Side-chain changes in a nanobody designed against 5-formyltetrahydrofolate cyclo-ligase

A glutamate on a helix, surrounded by mostly nonpolar residues, marks the site addressed here on 5-formyltetrahydrofolate cyclo-ligase from Myxococcia. The binder is a nanobody (VHH). Binding has not been measured, and every structure and effect described is a computed prediction.

Target sequence: MRRLAKLALRKQLRAIRATLPQSARDARSVEIVRRLLELDELTHATTVLAFASIGNEVLLGPLIEGMWAAGKRVALPRIVDDDLELRLVDARTELVEGAFSVPEPPADAKLVRPEEVQLVLVPALAVDPRGYRIGYGGGYYDRLLPRLEHACACVVAYDFQLVSEVPQLPFDVPVDLVVTDRRVLRTK

Starting nanobody sequence: QLQLQESGPGLVKPSETLSLTCTVSGGSINNLLYGWGWIRQPPGKGLEWIGHIYVIGFALYNPSLENRVTISVDTSKNQFSLKLSSVTAADTAVYYCARLRGIGYGKLLGRIDYRGQGTLVTVSS

Predicted starting complex, target first:
């Protein structure tokens, strides 16, 4: 029952996001980047795991470049054997096409250990005020987040992706923060 | 439609500072999503990224130039600028201002979506 409800919500929100005009995506991304730059969790982090935006996801490029300018180490995920490796990237890194046509760091990029990460930015199709989220269905972040022992986990999403309740399964891992174009929510 | 236009002296003496301005029209420079930057092409060579800045003040520079380069933004004039100090003949090039999108596929120069016509700067006695 909850698994079918998750599938239905995933389809609905993917469809809604697909209709987002570029100008609205741009304006909302600006507000999200501003809020992220103001977070104490970002200010104090020396190593951050971000994501490379796909489709109509929030545009994180300016945030990533701001983090580099501030001297932070930035990692992006790379899929290997159904799990995520964390690879260091910089301004000249050429991303390659990875699984599911997601931009990934190249295989020779320096590996980042999970315990080094203090902040992880997580994409989602939906998220609720408790920090439970619906991703793209592969379970990658639910398996990764427990390995990030020292990290604050933050979903980055448009405010319309913030729903009243996500149907959760027993192994789902909630995040600590939700940042949208309208607000910052702390789940605890 | 967004347009970028370089301006500044075409001749600079060795050891002096090269100074260029880019005027943006047809849109606002005050947009956090884009980098505003400079690239150059020395005679007979490929394009070289110099650096770019976001209006919030974050600048990234080519490591080979970072100790000599400053890029600044003036949102009130819808302009951004390049200063390259201690120039030599090796800094003779066509200089372009550009707007850049964030990290993605391909090389850094492939993220330019608008570029000026370019201006030749010659470093000579």
């Amino acid at each position: 029952m909850r698994r079918l409800a998750k599938l239905a919500l995933r389809k609905q929100l993917r469809a809604i996001r697909a209709t987002l005009p570029q100008s609205a995506r741009d304006a909302r991304s600006v507000e999200i980047v501003r809020r992220l730059l103001e977070l104490d969790e970002l200010t104090h982090a020396t190593t951050v795991l971000a994501f490379a935006s796909i489709g109509n996801e929030v545009l994180l490029g300016p945030l990533i470049e701001g983090m580099w300018a501030a001297g932070k180490r930035v990692a992006l995920p790379r899929i290997v054997d159904d799990d995520l490796e964390l690879r260091l990237v910089d301004a000249r890194t050429e991303l390659v096409e990875g699984a599911f046509s997601v931009p990934e760091p190249p295989a020779d990029a320096k590996l980042v250990r999970p315990e080094e990460v203090q902040l992880v930015l997580v994409p989602a199709l939906a998220v609720d005020p408790r920090g439970y989220r619906i991703g793209y269905g592969g379970g990658y972040y639910d398996r990764l987040l427990p390995r990030l022992e020292h990290a604050c986990a933050c979903v980055v999403a448009y405010d319309f992706q913030l729903v009243s309740e996500v149907p959760q399964l027993p192994f789902d891992v909630p995040v600590d923060l939700v940042v949208t174009d309208r607000r910052v929510l702390r789940t605890k | 439609q967004l347009q970028l236009q370089e301006s500044g002296p075409g001749l600079v003496k060795p050891s002096e500072t090269l100074s260029l301005t880019c005027t943006v029209s047809g849109g606002s420079i005050n947009n956090l999503l884009y980098g505003w930057g400079w690239i150059r092409q020395p005679p007979g060579k490929g394009l070289e990224w110099i650096g770019h800045i976001y209006v919030i003040g974050f600048a990234l520079y080519n490591p080979s130039l970072e100790n000599r380069v400053t890029i600044s933004v003036d949102t009130s004039k819808n302009q951004f600028s390049l200063k390259l100090s201690s120039v030599t003949a090796a800094d003779t090039a066509v200089y372009y201002c550009a707007r850049l999108r964030g990290i993605g596929y391909g090389k850094l120069l492939g993220r330019i979506d608008y570029r000026g016509q370019g201006t030749l700067v010659t470093v000579s006695s």

Numbering runs sequentially along each chain and follows no antibody scheme. In the starting model, the glutamate, target E65, forms hydrogen bonds with binder H52 and Y54 and a salt bridge with binder R111. CDR1 lies against the target helix bearing D26 and V30, CDR2 covers the stretch from P62 to A69, and CDR3 reaches the loop containing E94 and L95. Each step makes a change to the template, meaning the best design so far, and is compared with it.

Step 1. L33K replaces a CDR1 leucine that rests against target D26 and V30. The variant ranks lower, and L33 stays. The nanobody can no longer be placed reliably on the target. Although lysine could in principle pair with D26, losing a nonpolar partner for V30 probably matters more.

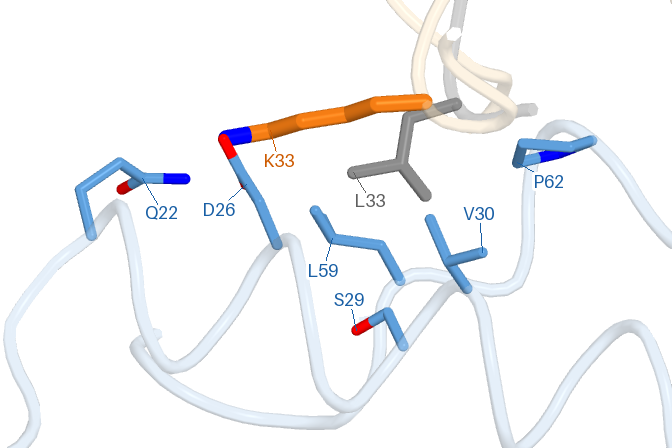
L33K laid onto the template's pose, with the old side chain in gray, the new one in orange and target residues, including D26, V30 and L59, in blue. These views use one predicted model apiece and draw its polar contacts as dashes; only those that persist from model to model count as bonds in the text.

Step 2. I103L alters a CDR3 isoleucine that only grazes target G61. The change is predicted to be harmless, but offers no advantage and is not kept. The leucine meets target I64, W68 and L95, and binder G106 gains a backbone-to-backbone hydrogen bond with L95. These added contacts leave the unchanged rank unexplained.

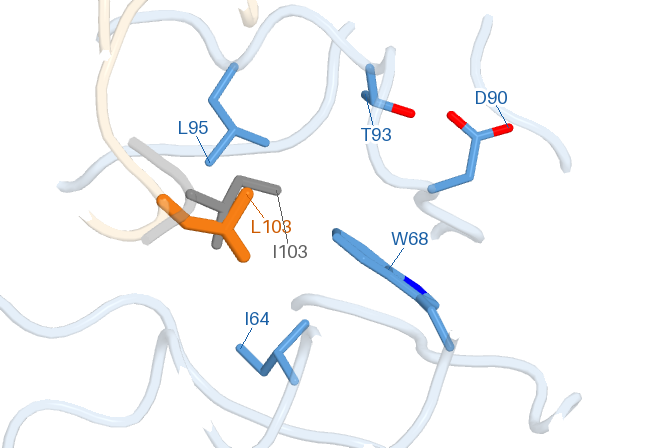
I103L with target I64, W68 and L95.

Step 3. F58K puts lysine in place of a CDR2 phenylalanine lying on target L37, G66 and A69. The predicted effect is negative, so the template keeps F58. No dependable arrangement of the complex emerges. This nonpolar patch presumably offers nothing to offset the cost of taking a charged group out of water.

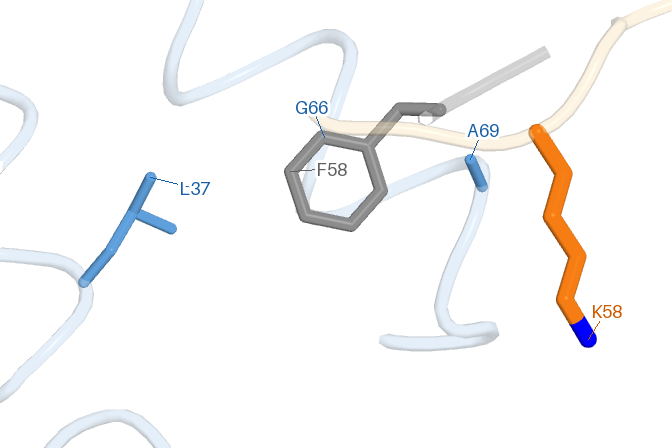
F58K with target L37, G66 and A69.

Step 4. Y54R exchanges the CDR2 tyrosine that sits against target P62 and E65 and hydrogen-bonds to the latter. It is predicted to be harmful and is dropped. The position of the nanobody becomes uncertain. A charge complementary to E65 appears insufficient here, perhaps because a flexible arginine cannot reproduce the fit of a rigid ring.

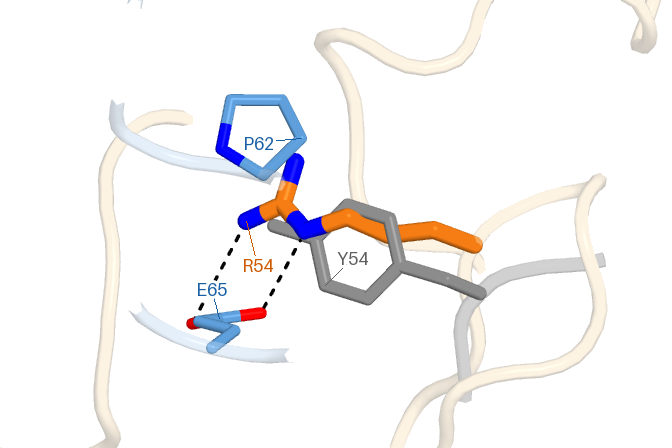
Y54R with target P62 and E65.

Step 5. K107Y changes a CDR3 lysine that lies along target E94. This design ranks lower, leaving the template as it is. The tyrosine still contacts E94, so the contacts alone do not account for the decline. Removal of a positive charge near the glutamate may contribute.

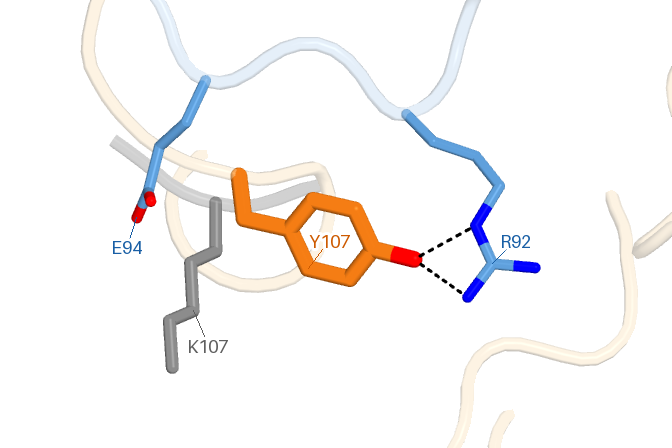
K107Y with target R92 and E94.

Step 6. L60I substitutes an isomer for the CDR2 leucine in contact with target E65, W68 and A69. The predicted effect is negative, and L60 is retained. The model no longer settles on a trustworthy placement. Since both residues are nonpolar and equal in size, shape is the likely cause: isoleucine branches closer to the backbone.

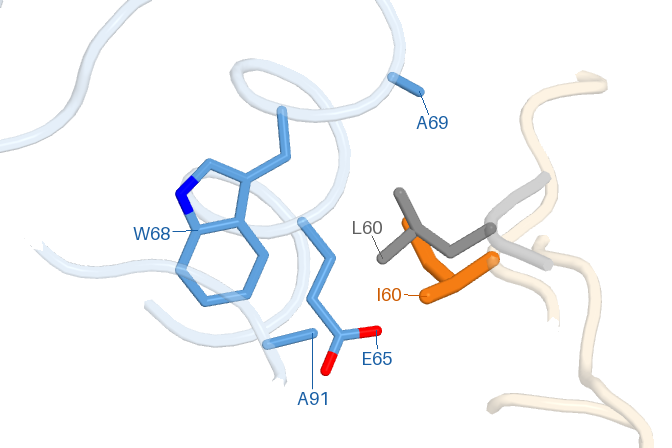
L60I with target E65, W68, A69 and A91.

Step 7. I56L makes the reverse exchange at a CDR2 position that just brushes target L37. The variant ranks higher and becomes the template. The leucine touches L37 just as lightly, so direct contact does not explain the gain. Its shape may sit more comfortably within the CDR2 loop.

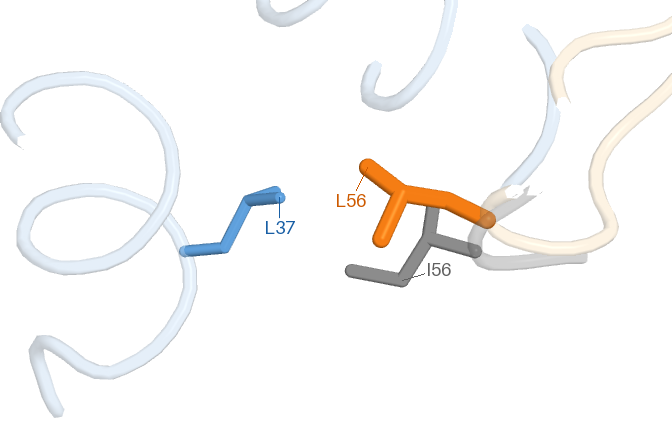
I56L with target L37.

Step 8. G104F adds an aromatic side chain at a CDR3 glycine in faint contact with target L95. The predicted effect is neutral, and G104 remains. The ring reaches target A52, G61, I64, W68, L76 and L95, but the nanobody shifts and its K107 loses contact with target E94. The rearrangement may cancel whatever the new packing provides.

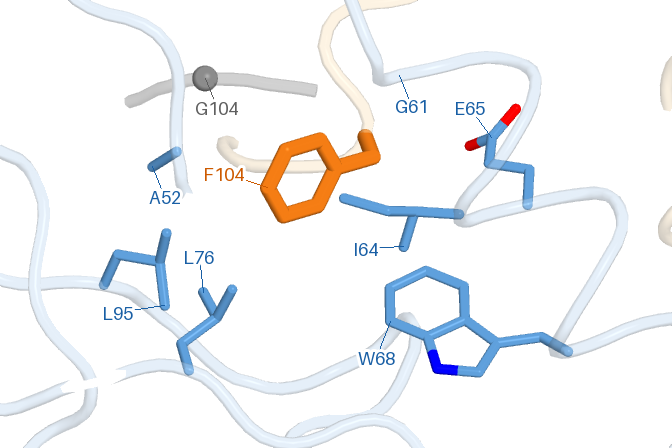
G104F, with the old binder laid onto the new pose, among target A52, G61, I64, W68, L76 and L95.

Step 9. I103F replaces the CDR3 isoleucine, which in the current template leans on target W68. The change is predicted to be helpful and is carried forward. The phenylalanine fits against target G61, I64, E65, W68 and L95. It probably fills this largely nonpolar recess more completely than either isoleucine or the leucine of step 2.

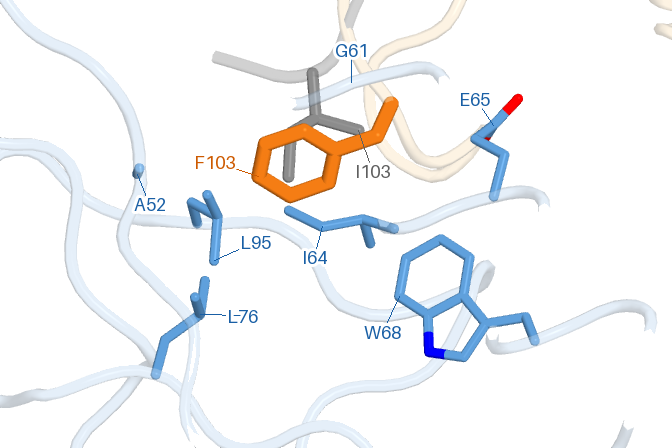
I103F with target G61, I64, E65, W68 and L95.

Step 10. L32G removes the side chain of a CDR1 leucine that contacts target V30. The predicted effect is strongly positive, and this variant is the new template. The glycine only skims target V30 and P62, so added contact is an unlikely explanation. The leucine may crowd the interface, or glycine may permit a backbone conformation that seats CDR1 better.

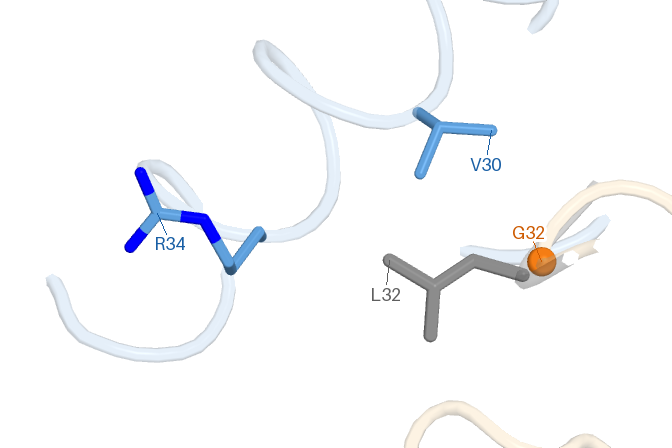
L32G with target V30 and R34.

Step 11. K107Y is applied to the updated template, where the lysine still lies against target E94. This time it is predicted to be harmless, though with no gain it is not adopted. The tyrosine hardly reaches E94, and binder F103 loses its contact with target G61. Comparison with step 5 suggests that the cost of replacing this lysine depends on the rest of the interface.

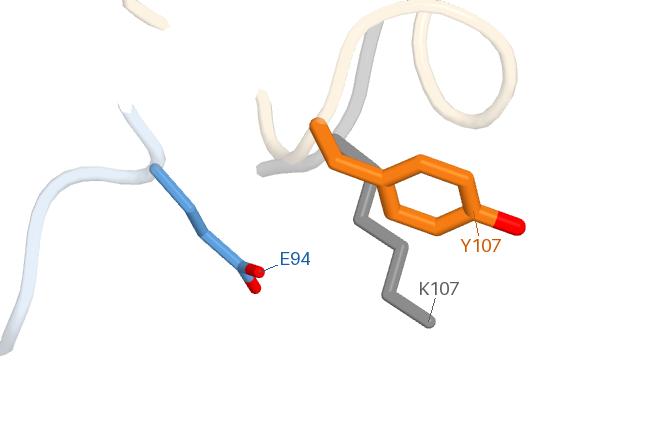
K107Y with target E94.

Step 12. L60Y enlarges the CDR2 leucine seated on target E65, W68 and A69. The variant ranks far lower and is discarded. The tyrosine contacts target A91 instead of those residues, while binder Y34 gains a hydrogen bond to target D26. The ring seems too large for the leucine's place on the helix, consistent with the sensitivity to shape in step 6.

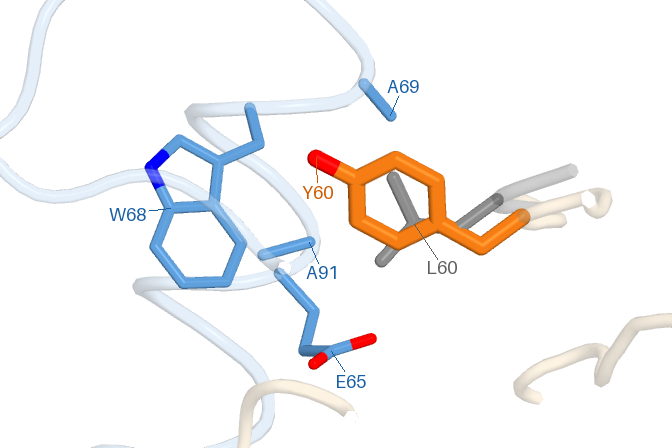
L60Y with target E65, W68, A69 and A91.

Step 13. F58I changes the CDR2 phenylalanine, which now spans target E65, G66 and A69. It is predicted to be harmful, and F58 stays. The isoleucine keeps only the contact with G66. Nonpolar character alone appears insufficient, as a broad ring can better cover the shallow surface that glycine and alanine leave on a helix.

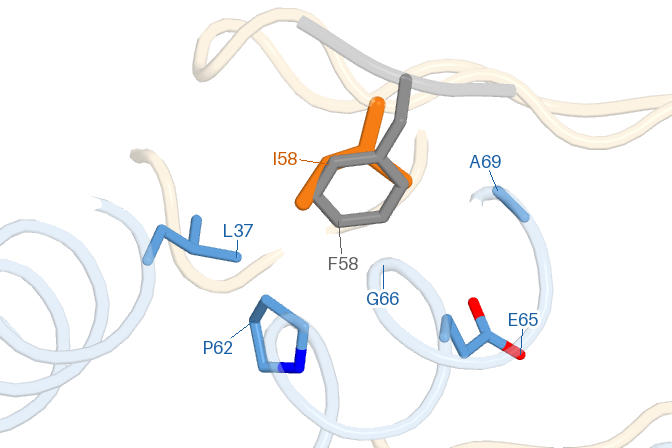
F58I with target E65, G66 and A69.

Step 14. G104S gives a small polar side chain to the CDR3 glycine that grazes target L95. The rank is about the same, and the template is unchanged. The serine is likewise in only marginal contact with L95. The position seems to have room for a side chain, although neither serine nor phenylalanine turns that room into an advantage.

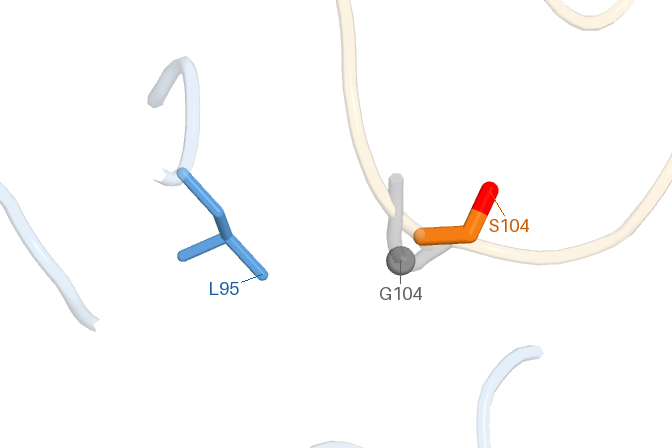
G104S with target L95.

Step 15. F58R places arginine where the phenylalanine covers target E65, G66 and A69. The predicted effect is strongly negative, and the change is rejected. The complex cannot be modelled with confidence. As with lysine, a flexible, charged side chain is probably a poor substitute for the ring, even with E65 nearby.

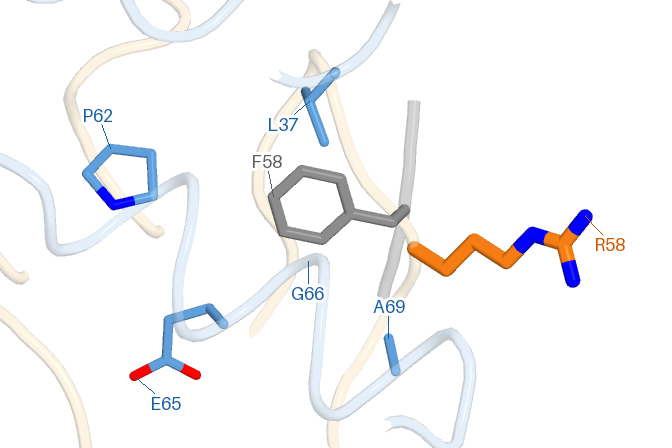
F58R with target L37, E65, G66 and A69.

Step 16. L56P replaces the CDR2 leucine, now in light contact with target V30, V33 and P62. The design ranks far lower, so L56 is kept. The proline makes no consistent contact with the target. The loss of such marginal contacts seems too small to explain the result, and proline's constrained backbone may distort the loop that carries binder Y54 and F58.

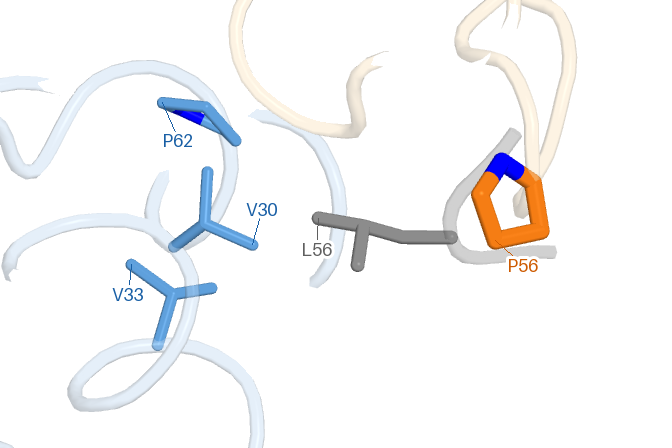
L56P with target V30, V33 and P62.

Step 17. L60E introduces a carboxylate at the leucine that rests on target E65, W68 and A69. The change is predicted to be very harmful and is not retained. No reliable docking geometry results. Glutamate would both give up the leucine's nonpolar fit and bring a negative charge next to E65, and both effects probably contribute.

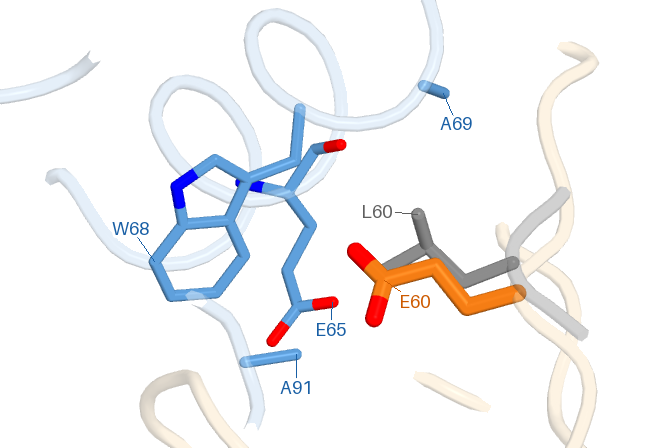
L60E with target E65, W68, A69 and A91.

Step 18. Y54N shortens the CDR2 residue whose ring lies against target P62 and E65 and which hydrogen-bonds to E65. The variant ranks far lower, and Y54 remains. Asparagine preserves the hydrogen bond and the P62 contact but no longer packs against E65. Binder L56 settles onto P62, whereas binder F58 loses E65 and A69 and binder L60 loses A69. The tyrosine ring therefore seems to help hold the rest of CDR2 against the helix.

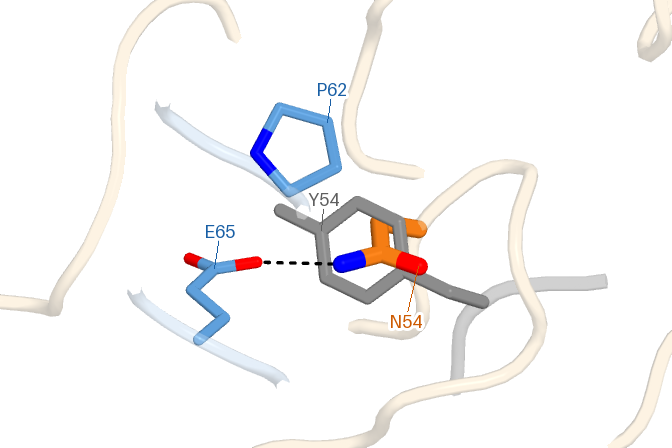
Y54N with target P62 and E65.

The best design overall is the template established in step 10. It carries I56L, I103F and L32G and ranks far higher than the starting nanobody, and its interface is predicted with confidence.

Final nanobody sequence: QLQLQESGPGLVKPSETLSLTCTVSGGSINNGLYGWGWIRQPPGKGLEWIGHIYVLGFALYNPSLENRVTISVDTSKNQFSLKLSSVTAADTAVYYCARLRGFGYGKLLGRIDYRGQGTLVTVSS

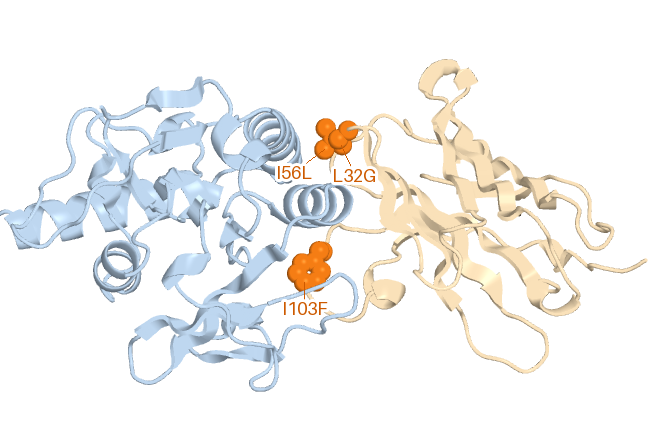
The whole final complex, with the target in pale blue, the binder in pale orange and the side chains that differ from the start as orange spheres.

The predictions favor a binder that supplies polar partners to target E65 and surrounds it with closely fitting nonpolar side chains. In the final model, binder H52, Y54 and the backbone of F103 hydrogen-bond to this glutamate, and R111 forms a salt bridge with it; H52 and R111 are untested by substitution. Among the residues tried, the preferred ones are tyrosine at binder position 54, phenylalanine at 58 over target G66 and A69, leucine at 60 against W68 and A69, and phenylalanine at 103 beside I64, W68 and L95.

Around this core, the predictions favor leucine at binder position 33 against target V30, along with glycine at 32 and leucine at 56, which help despite making little contact. Lysine at 107 beside target E94 does at least as well as tyrosine, and position 104 tolerates the substitutions tried without benefit. They argue against charged side chains at 33, 54, 58 and 60, even where a nearby target acid offers a partner. They also disfavor removing the rings at 54 and 58, altering the branching or bulk at 60, and placing proline at 56.